Our starting design is a helical minibinder of 92 residues, and its target is a Fur family ferric uptake regulator from Acidaminococcus.

Here is the target: MLSPKELSEILKAKGMKITPQRLEVYRAFTGPEEHPTATEIYEKVRLQMPTLSFATIYQSLGFFCRLHLLQTIDVGDGVMRYDVEPRPHPHFRCEQCGKVFNLDFTYHKHLDQDVAKKTGFTIRCHQTYFLGTCRECQK

And here is the starting design: PSILKKAMKEAEKRLNAAKSPEEFTQIALELFVDFLKKQGPNDEKAVNEFQMLILKLYKKNKVGPNVIIPKMMPALDKARKKAAKAAGIKPQ

Computed backbone of the complex, before any changes:
Amino acid sequence: MLSPKELSEILKAKGMKITPQRLEVYRAFTGPEEHPTATEIYEKVRLQMPTLSFATIYQSLGFFCRLHLLQTIDVGDGVMRYDVEPRPHPHFRCEQCGKVFNLDFTYHKHLDQDVAKKTGFTIRCHQTYFLGTCRECQK
Amino acid sequence: PSILKKAMKEAEKRLNAAKSPEEFTQIALELFVDFLKKQGPNDEKAVNEFQMLILKLYKKNKVGPNVIIPKMMPALDKARKKAAKAAGIKPQ
């Protein structure tokens, strides 16, 4: 996760500006362990900038995704979530509490290659998620 | 009752009666596009309030909002560009 200075330097090197609304959207992420929805980011940013619209916040999230500073993740529940770790990695969703966890497992490039060989498709990436019950919900 | 309040009342009625996630999303987008035509796309407070109601109804009815958000945002952008062109203002 980038500091405000690091973020500003990356954007400046790309010939881009960091606006106050973009900074507040990025700052709404507290670390790589959270996977907020656009609505959750909207609610957090409103605490600092109460006049910002959902559309502006959504556009800011899209901006960071296009720059590969965020990614969107899908864990099978029809809810779009964002991740400040833009590199693909596996996730887990607890079916009891809905919490999403990062999994410390290697991204399996071999799977992309095997699918490409069998299908003839060009494979850009894949996402892996697991479903079940987290340790807290097992108590 | 304002355009916003009438739209919100209609959205609650129609979306709570939807029989599938596909019908829910079709109705939600229809209602949003119609609202933009009547209210105007540049009333940010009203547009935001209606969007947040739609998302709340998705959550209440346990329908994943994943499909509707990427449909509502281009619809809003298109409506704003159309309104800017009609007013002689260049779009951003």

The binder meets the target with its third and fourth helices and the loop between them. On helix 3, N48 hydrogen-bonds to the target's Y42 and to the backbone of F54, while resting against S53. Further along, binder M52 lies against target Y42 and F54, and binder L55 against F54. In the loop, N66 contacts the target's G78 and M80 and hydrogen-bonds to the M80 backbone. From helix 4, I69 and M73 both meet the target's F54 and Y58, with M73 also reaching A55.

All the structures and binding effects we discuss are computed, and none has been tested in an experiment. Each trial makes substitutions in the best design so far, which we call the parent.

## Trial 1

We begin with E44D+I69F+M73F. Binder E44, on helix 3, only grazes target S53, while I69 and M73 lie against the target's F54 and Y58.

The result is a large predicted loss. The binder no longer has a reliable placement, so we have no new contacts to inspect. Perhaps two rigid rings are hard to fit where aliphatic side chains sat, but we cannot separate the three substitutions.

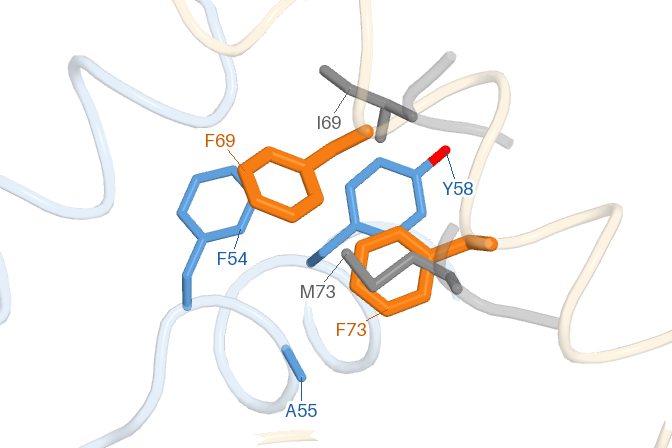
M73F and I69F beside target F54, A55 and Y58, with old side chains in gray, new ones in orange and target residues in blue. Throughout, dashed lines are the polar contacts of just the one model drawn; the description keeps to bonds found in a majority of the models.

## Trial 2

Next comes F24M+N48D+N66D. F24, on binder helix 2, has no lasting contact with the target. N48 hydrogen-bonds to target Y42 and the F54 backbone, and N66 to the backbone of target M80.

This combination is expected to hurt, and its position on the target is uncertain. Aspartate has nearly the shape of asparagine, but it is charged and its side chain cannot donate a hydrogen bond, which may matter at either site.

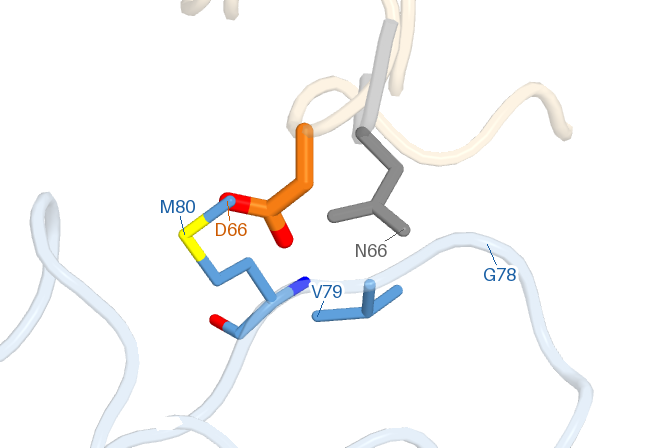
N66D near target G78, V79 and M80, with the variant overlaid on the parent's pose.

## Trial 3

Now consider E49D+M52I+P74K. Of these binder residues, only M52 consistently touches the target, at Y42 and F54. E49 is on helix 3 and P74 on helix 4.

We get a large predicted gain, and this design becomes the parent. I52 meets the same two rings, while D49 and K74 make no regular contact, so the contacts alone do not explain it. Branched isoleucine may fit more snugly, or removing a proline may steady helix 4 right beside M73.

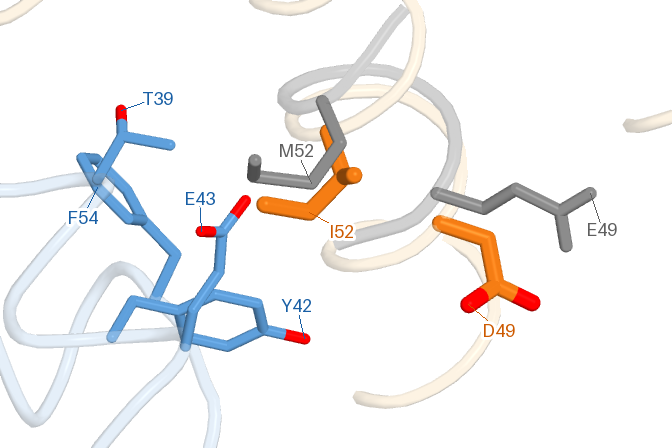
M52I and E49D, shown with target T39, Y42, E43 and F54.

## Trial 4

P65T is a single substitution in the binder's loop, where the proline leans on target V79.

It is predicted to be helpful, and we carry it forward. In place of the V79 contact, the backbone of T65 hydrogen-bonds to the backbone of target G78. Proline has no amide hydrogen and restricts the chain, so its removal probably lets the two loops pair. The benefit may owe little to the threonine side chain itself.

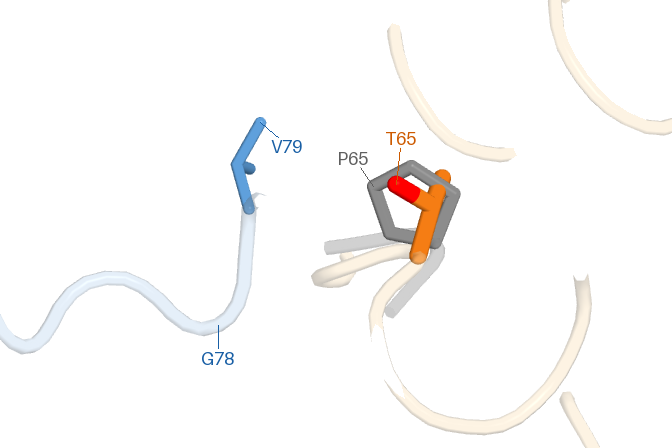
P65T next to target G78 and V79.

## Trial 5

In P1M+T25N+Q51M, the first two positions, at the binder's N-terminus and on helix 2, have no regular target partner. Q51, on helix 3, brushes target F54 and A55.

The set is expected to help, and all three substitutions enter the parent. M51 now sits properly against target F54. A nonpolar side chain should suit that ring better than an amide does, although the other two substitutions could also contribute.

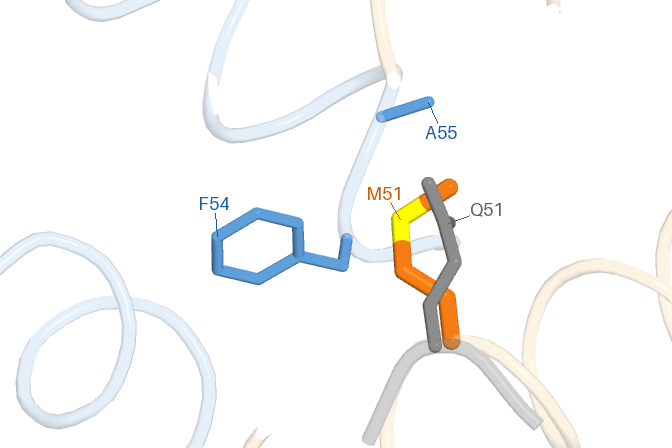
Q51M alongside target F54 and A55.

## Trial 6

G64N takes us back to the binder's loop, where the glycine lightly touches target D77, G78 and V79.

This substitution is predicted to be very harmful. N64 does rest against target G78, but its neighbors pay: binder T65 and N66 both lose their backbone hydrogen bonds with G78, and N66 loses contact with target V79. Glycine's small size and conformational freedom probably allow the close approach that backbone pairing requires.

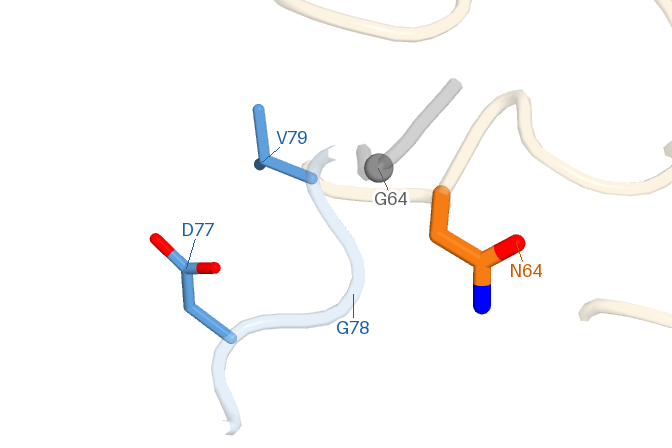
G64N with target D77, G78 and V79.

## Trial 7

G64V+T65Q+I69Y spans the loop and helix 4. In the parent, G64 skims target D77 through V79, T65 pairs with the backbone of target G78, and I69 contacts target F54 and Y58.

The predicted loss is large, and no dependable binding pose emerges. Given trial 6, losing the glycine is a reasonable suspect, and a bulky tyrosine at 69 may add to the difficulty.

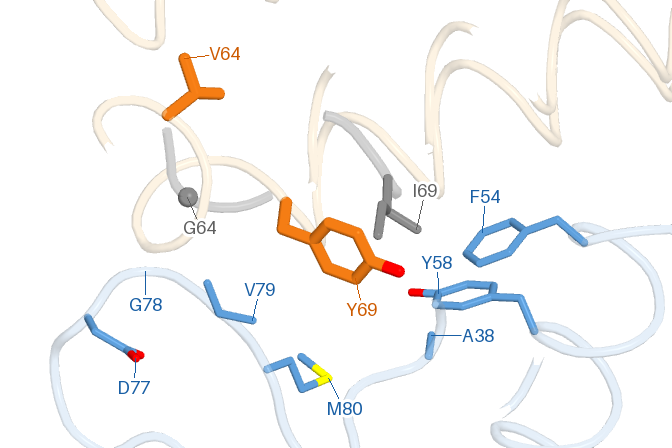
I69Y and G64V superimposed on the parent's pose, near target residues including F54, Y58, G78 and V79.

## Trial 8

Next is I52T+M73R+L76V. Binder I52 lies against target Y42 and F54. On helix 4, M73 covers target F54, A55 and Y58, and L76 just reaches A55.

These substitutions are expected to hurt badly, leaving the binder without a trustworthy placement. A plausible reading is that a hydroxyl and a positive charge are poor partners for this largely nonpolar patch, since burying either costs it favorable interactions with water.

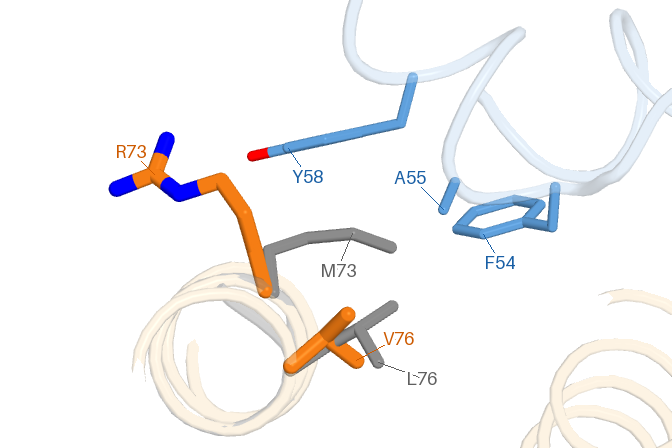
M73R and L76V placed on the parent's pose, beside target F54, A55 and Y58.

## Trial 9

With I52V+L55F+I69F, three hydrophobic binder residues change size. All contact target F54, with I52 also meeting Y42 and I69 meeting Y58.

The outcome is a predicted loss. V52 keeps target Y42 but loses F54, F55 still touches F54, and F69 adds target T39 to its earlier partners. Notice that reaching a new residue does not guarantee a better design. The shorter valine may leave a gap, or the new rings may fit less well.

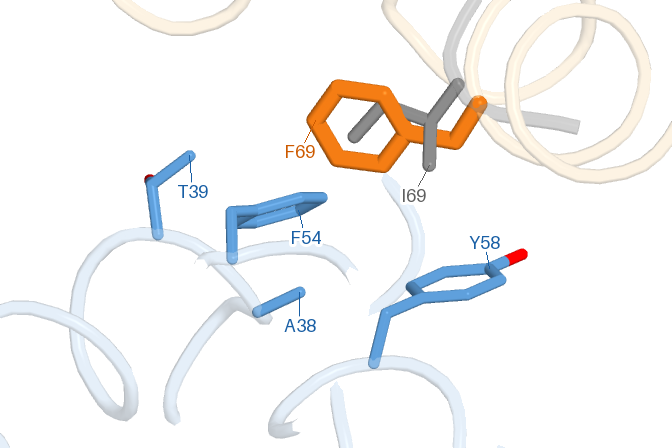
I69F among target A38, T39, F54 and Y58.

## Trial 10

We turn to N48L+L55Q+P70S. Binder N48 hydrogen-bonds to target Y42 and the F54 backbone, L55 rests on target F54, and P70, on helix 4, grazes target Y58.

Together they are predicted to be very harmful, and the bound arrangement is unclear. The chemistry suggests two mismatches: leucine cannot make asparagine's side-chain hydrogen bonds, and glutamine puts a polar group into a hydrophobic contact.

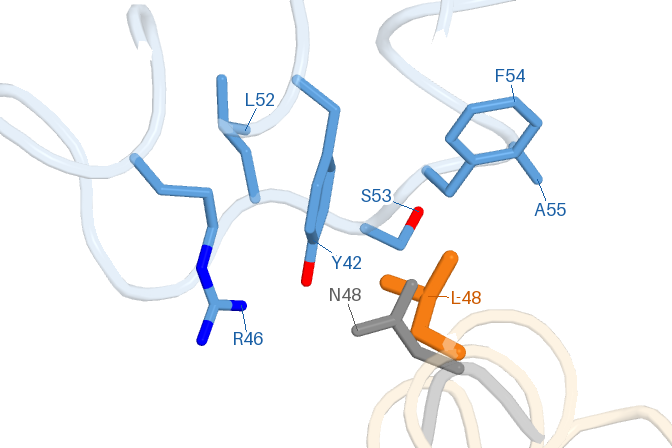
N48L overlaid on the parent's pose, with target residues including Y42, S53 and F54.

## Trial 11

In M51I+G64A+L76N, the parent's M51 contacts target F54, while G64 has only a light touch on target D77 through V79, as L76 does on target A55.

This variant is expected to hurt. I51 keeps the F54 contact, N76 still brushes A55, and A64 settles against G78. However, binder T65 and N66 lose hydrogen bonds to the backbone of target G78, and N66 parts from V79. The resemblance to trial 6 suggests that even a methyl group at 64 disturbs the loop.

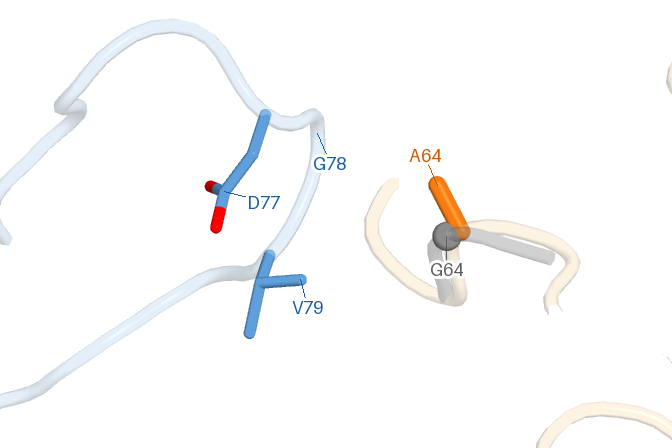
G64A facing target D77, G78 and V79.

## Trial 12

E44I changes one residue on binder helix 3, a glutamate in glancing contact with target S53 and T56.

It is predicted to be harmless but brings no clear gain, so the parent stays. I44 merely brushes S53. This position seems to lie at the rim of the interface, where a hydrophobic side chain finds little to bury.

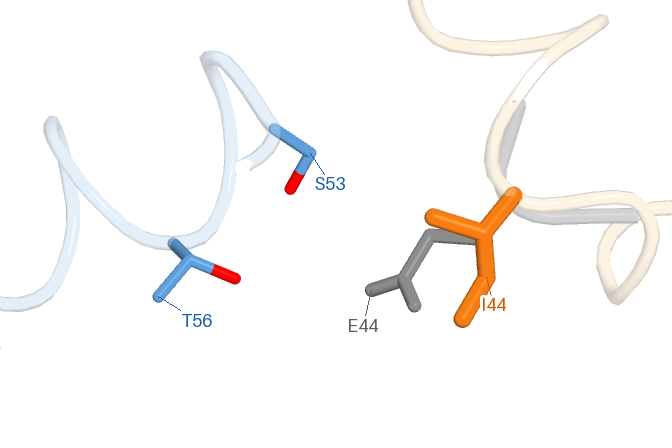
E44I near target S53 and T56.

## Trial 13

Now take E44W+N48D+L76M. Binder E44 skims target S53 and T56, L76 skims target A55, and N48 makes its hydrogen bonds to target Y42 and the F54 backbone.

Here we have a predicted loss, although the local contacts look healthy. W44 lies against target T51 and S53, D48 keeps the hydrogen bonds while nestling against Y42, S53 and F54, and M76 still grazes A55. Elsewhere, though, binder K45 comes close to the likewise positive target R46, and binder I69 loses target F54. A small shift of the whole binder might explain the cost.

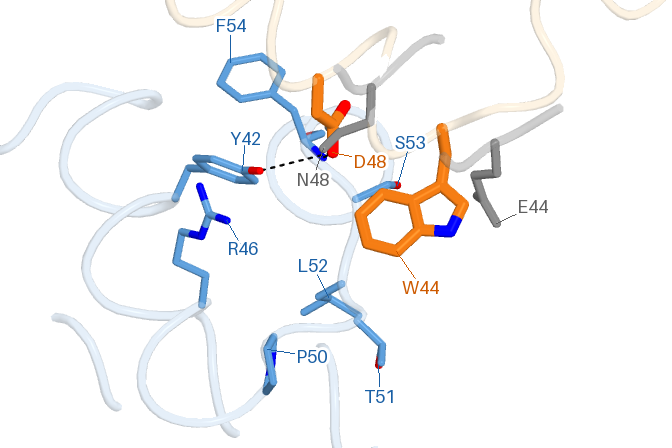
N48D and E44W with target residues including Y42, R46, T51, S53 and F54.

## Trial 14

I52V+N66D+P70E involves all three contacting segments of the binder. I52 meets target Y42 and F54, and P70 lightly touches target Y58. In this parent, N66 lies along target G78, V79 and M80, hydrogen-bonding to the backbones of G78 and M80.

The combination is predicted to be harmful. E70 gains a hydrogen bond and closer contact with Y58, but D66 loses the loop hydrogen bonds and retains only contact with M80. Neither V52 nor binder M73 now holds target F54, though M73 picks up target Q59. What is lost apparently outweighs what is added.

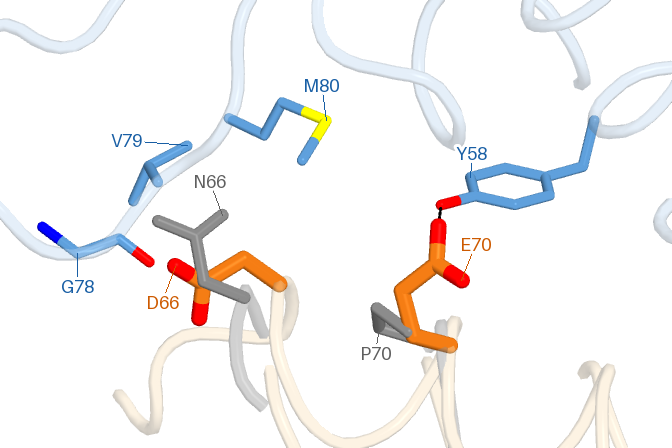
N66D and P70E beside target Y58, G78, V79 and M80.

## Trial 15

E44R reverses the charge of the binder residue that grazes target S53 and T56.

The substitution is expected to make little difference, and we keep the parent. R44 has no persistent target contact. With glutamate, isoleucine and arginine faring alike, position 44 probably contributes little.

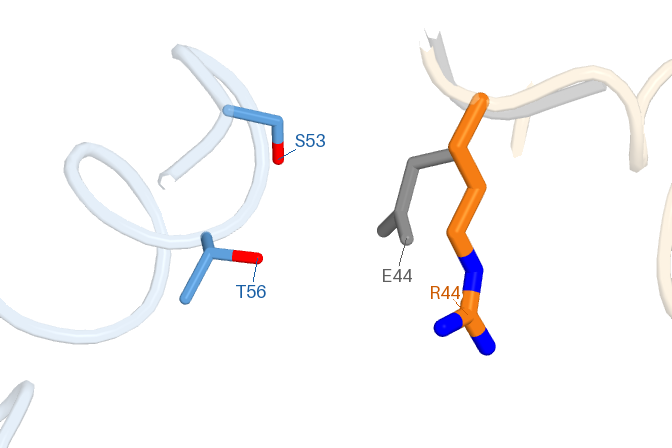
E44R shown with target S53 and T56.

## Trial 16

I52Q+L55Y+I69H replaces three aliphatic binder residues around target F54. I52 also touches target Y42, and I69 target Y58.

A large predicted loss follows, with no reliable pose to examine. Each new side chain carries a polar group and two bring rings, so both the chemistry and the shape of the surface around F54 are likely to suffer.

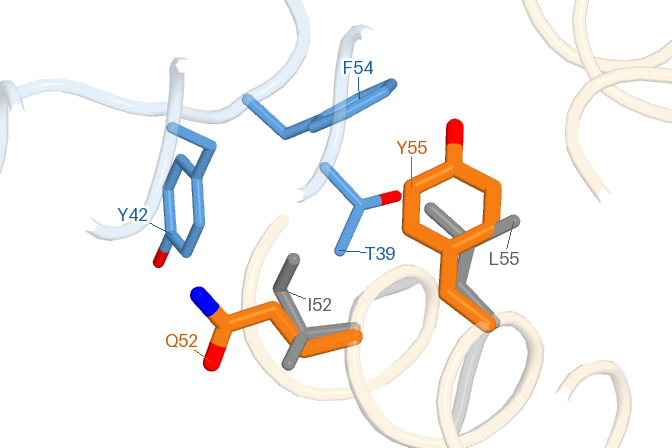
I52Q and L55Y superimposed on the parent's pose, near target T39, Y42 and F54.

## Trial 17

In E44D+P70D+M73Q, binder E44 and P70 have only marginal contacts, the first with target S53 and T56 and the second with Y58. M73 stretches across target F54, A55 and Y58.

This set is expected to hurt a great deal. D44 has no stable contact, and D70 rests on target Y58 and hydrogen-bonds to it. Q73 keeps A55 and Y58 but loses F54. As in trial 14, a new bond to Y58 does not rescue the design, and the loss of methionine's nonpolar contact is a likely contributor.

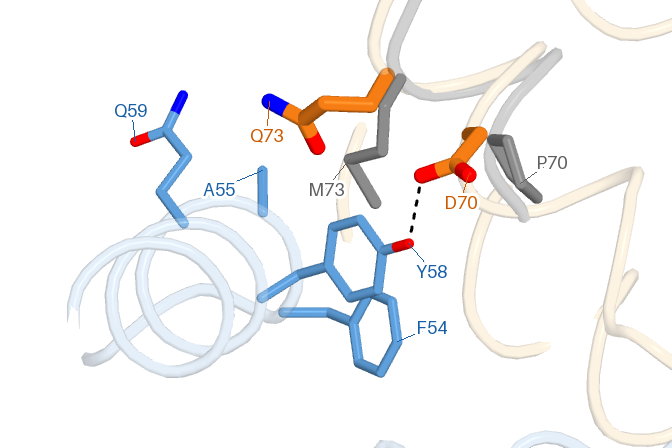
M73Q and P70D with target F54, A55, Y58 and Q59.

## Trial 18

Consider M51R+N66M+P70V. Binder M51 sits against target F54, N66 hydrogen-bonds to the backbones of target G78 and M80, and P70 brushes target Y58.

The variant is predicted to be very harmful and cannot be placed with confidence. Arginine would bring a charge next to F54, and methionine cannot reproduce asparagine's side-chain hydrogen bonds. Either could matter, and we cannot exclude an effect of the valine.

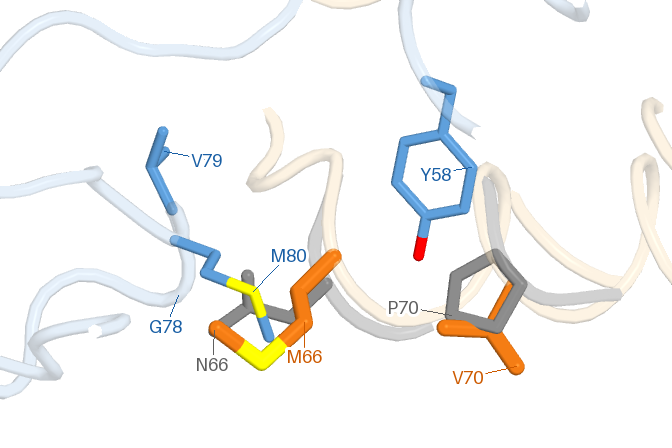
N66M and P70V overlaid on the parent's pose, beside target Y58, G78, V79 and M80.

## The best design and its lessons

The best design overall is the one from trial 5, carrying P1M+T25N+E49D+Q51M+M52I+P65T+P74K. It represents a large predicted gain over the start, and its interface is modeled with confidence.

Here is its sequence: MSILKKAMKEAEKRLNAAKSPEEFNQIALELFVDFLKKQGPNDEKAVNDFMILILKLYKKNKVGTNVIIPKMMKALDKARKKAAKAAGIKPQ

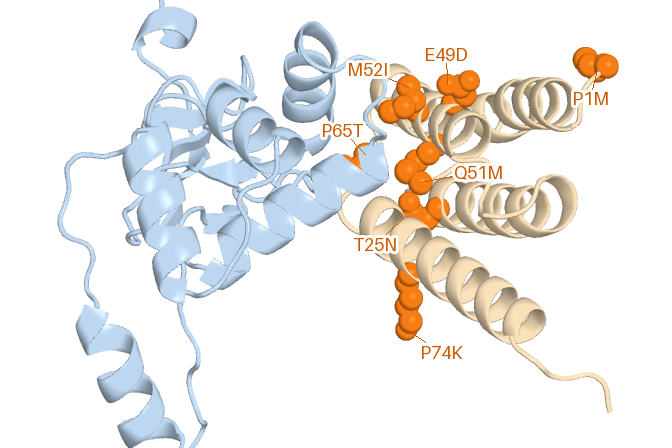
The whole final complex, with the target in pale blue, the binder in pale orange and side chains that differ from the start as orange spheres.

So what does this target want? First, the predictions favor a nonpolar, nonaromatic surface around its F54, extending to Y42 and Y58. The binder supplies this with M51, I52, L55, I69 and M73. Variants that put polar, charged or aromatic residues here, or shorten 52 to valine, all give predicted losses, though always in combination with other substitutions.

Second, they favor neutral hydrogen-bonding partners: asparagine at binder position 48 for target Y42 and the F54 backbone, and asparagine at 66 for the backbones of target G78 and M80. Designs with aspartate or a hydrophobic residue at either position fare worse, again with other substitutions present.

Third, they favor a binder loop that can pair its backbone with target G78, and here single substitutions give us the cleanest evidence: glycine at 64, and threonine over proline at 65. Binder position 44, by contrast, tolerates quite different side chains. What the predictions advise against is adding a side chain at 64, or gaining contacts at the rim while giving up the loop hydrogen bonds or the close fit around target F54.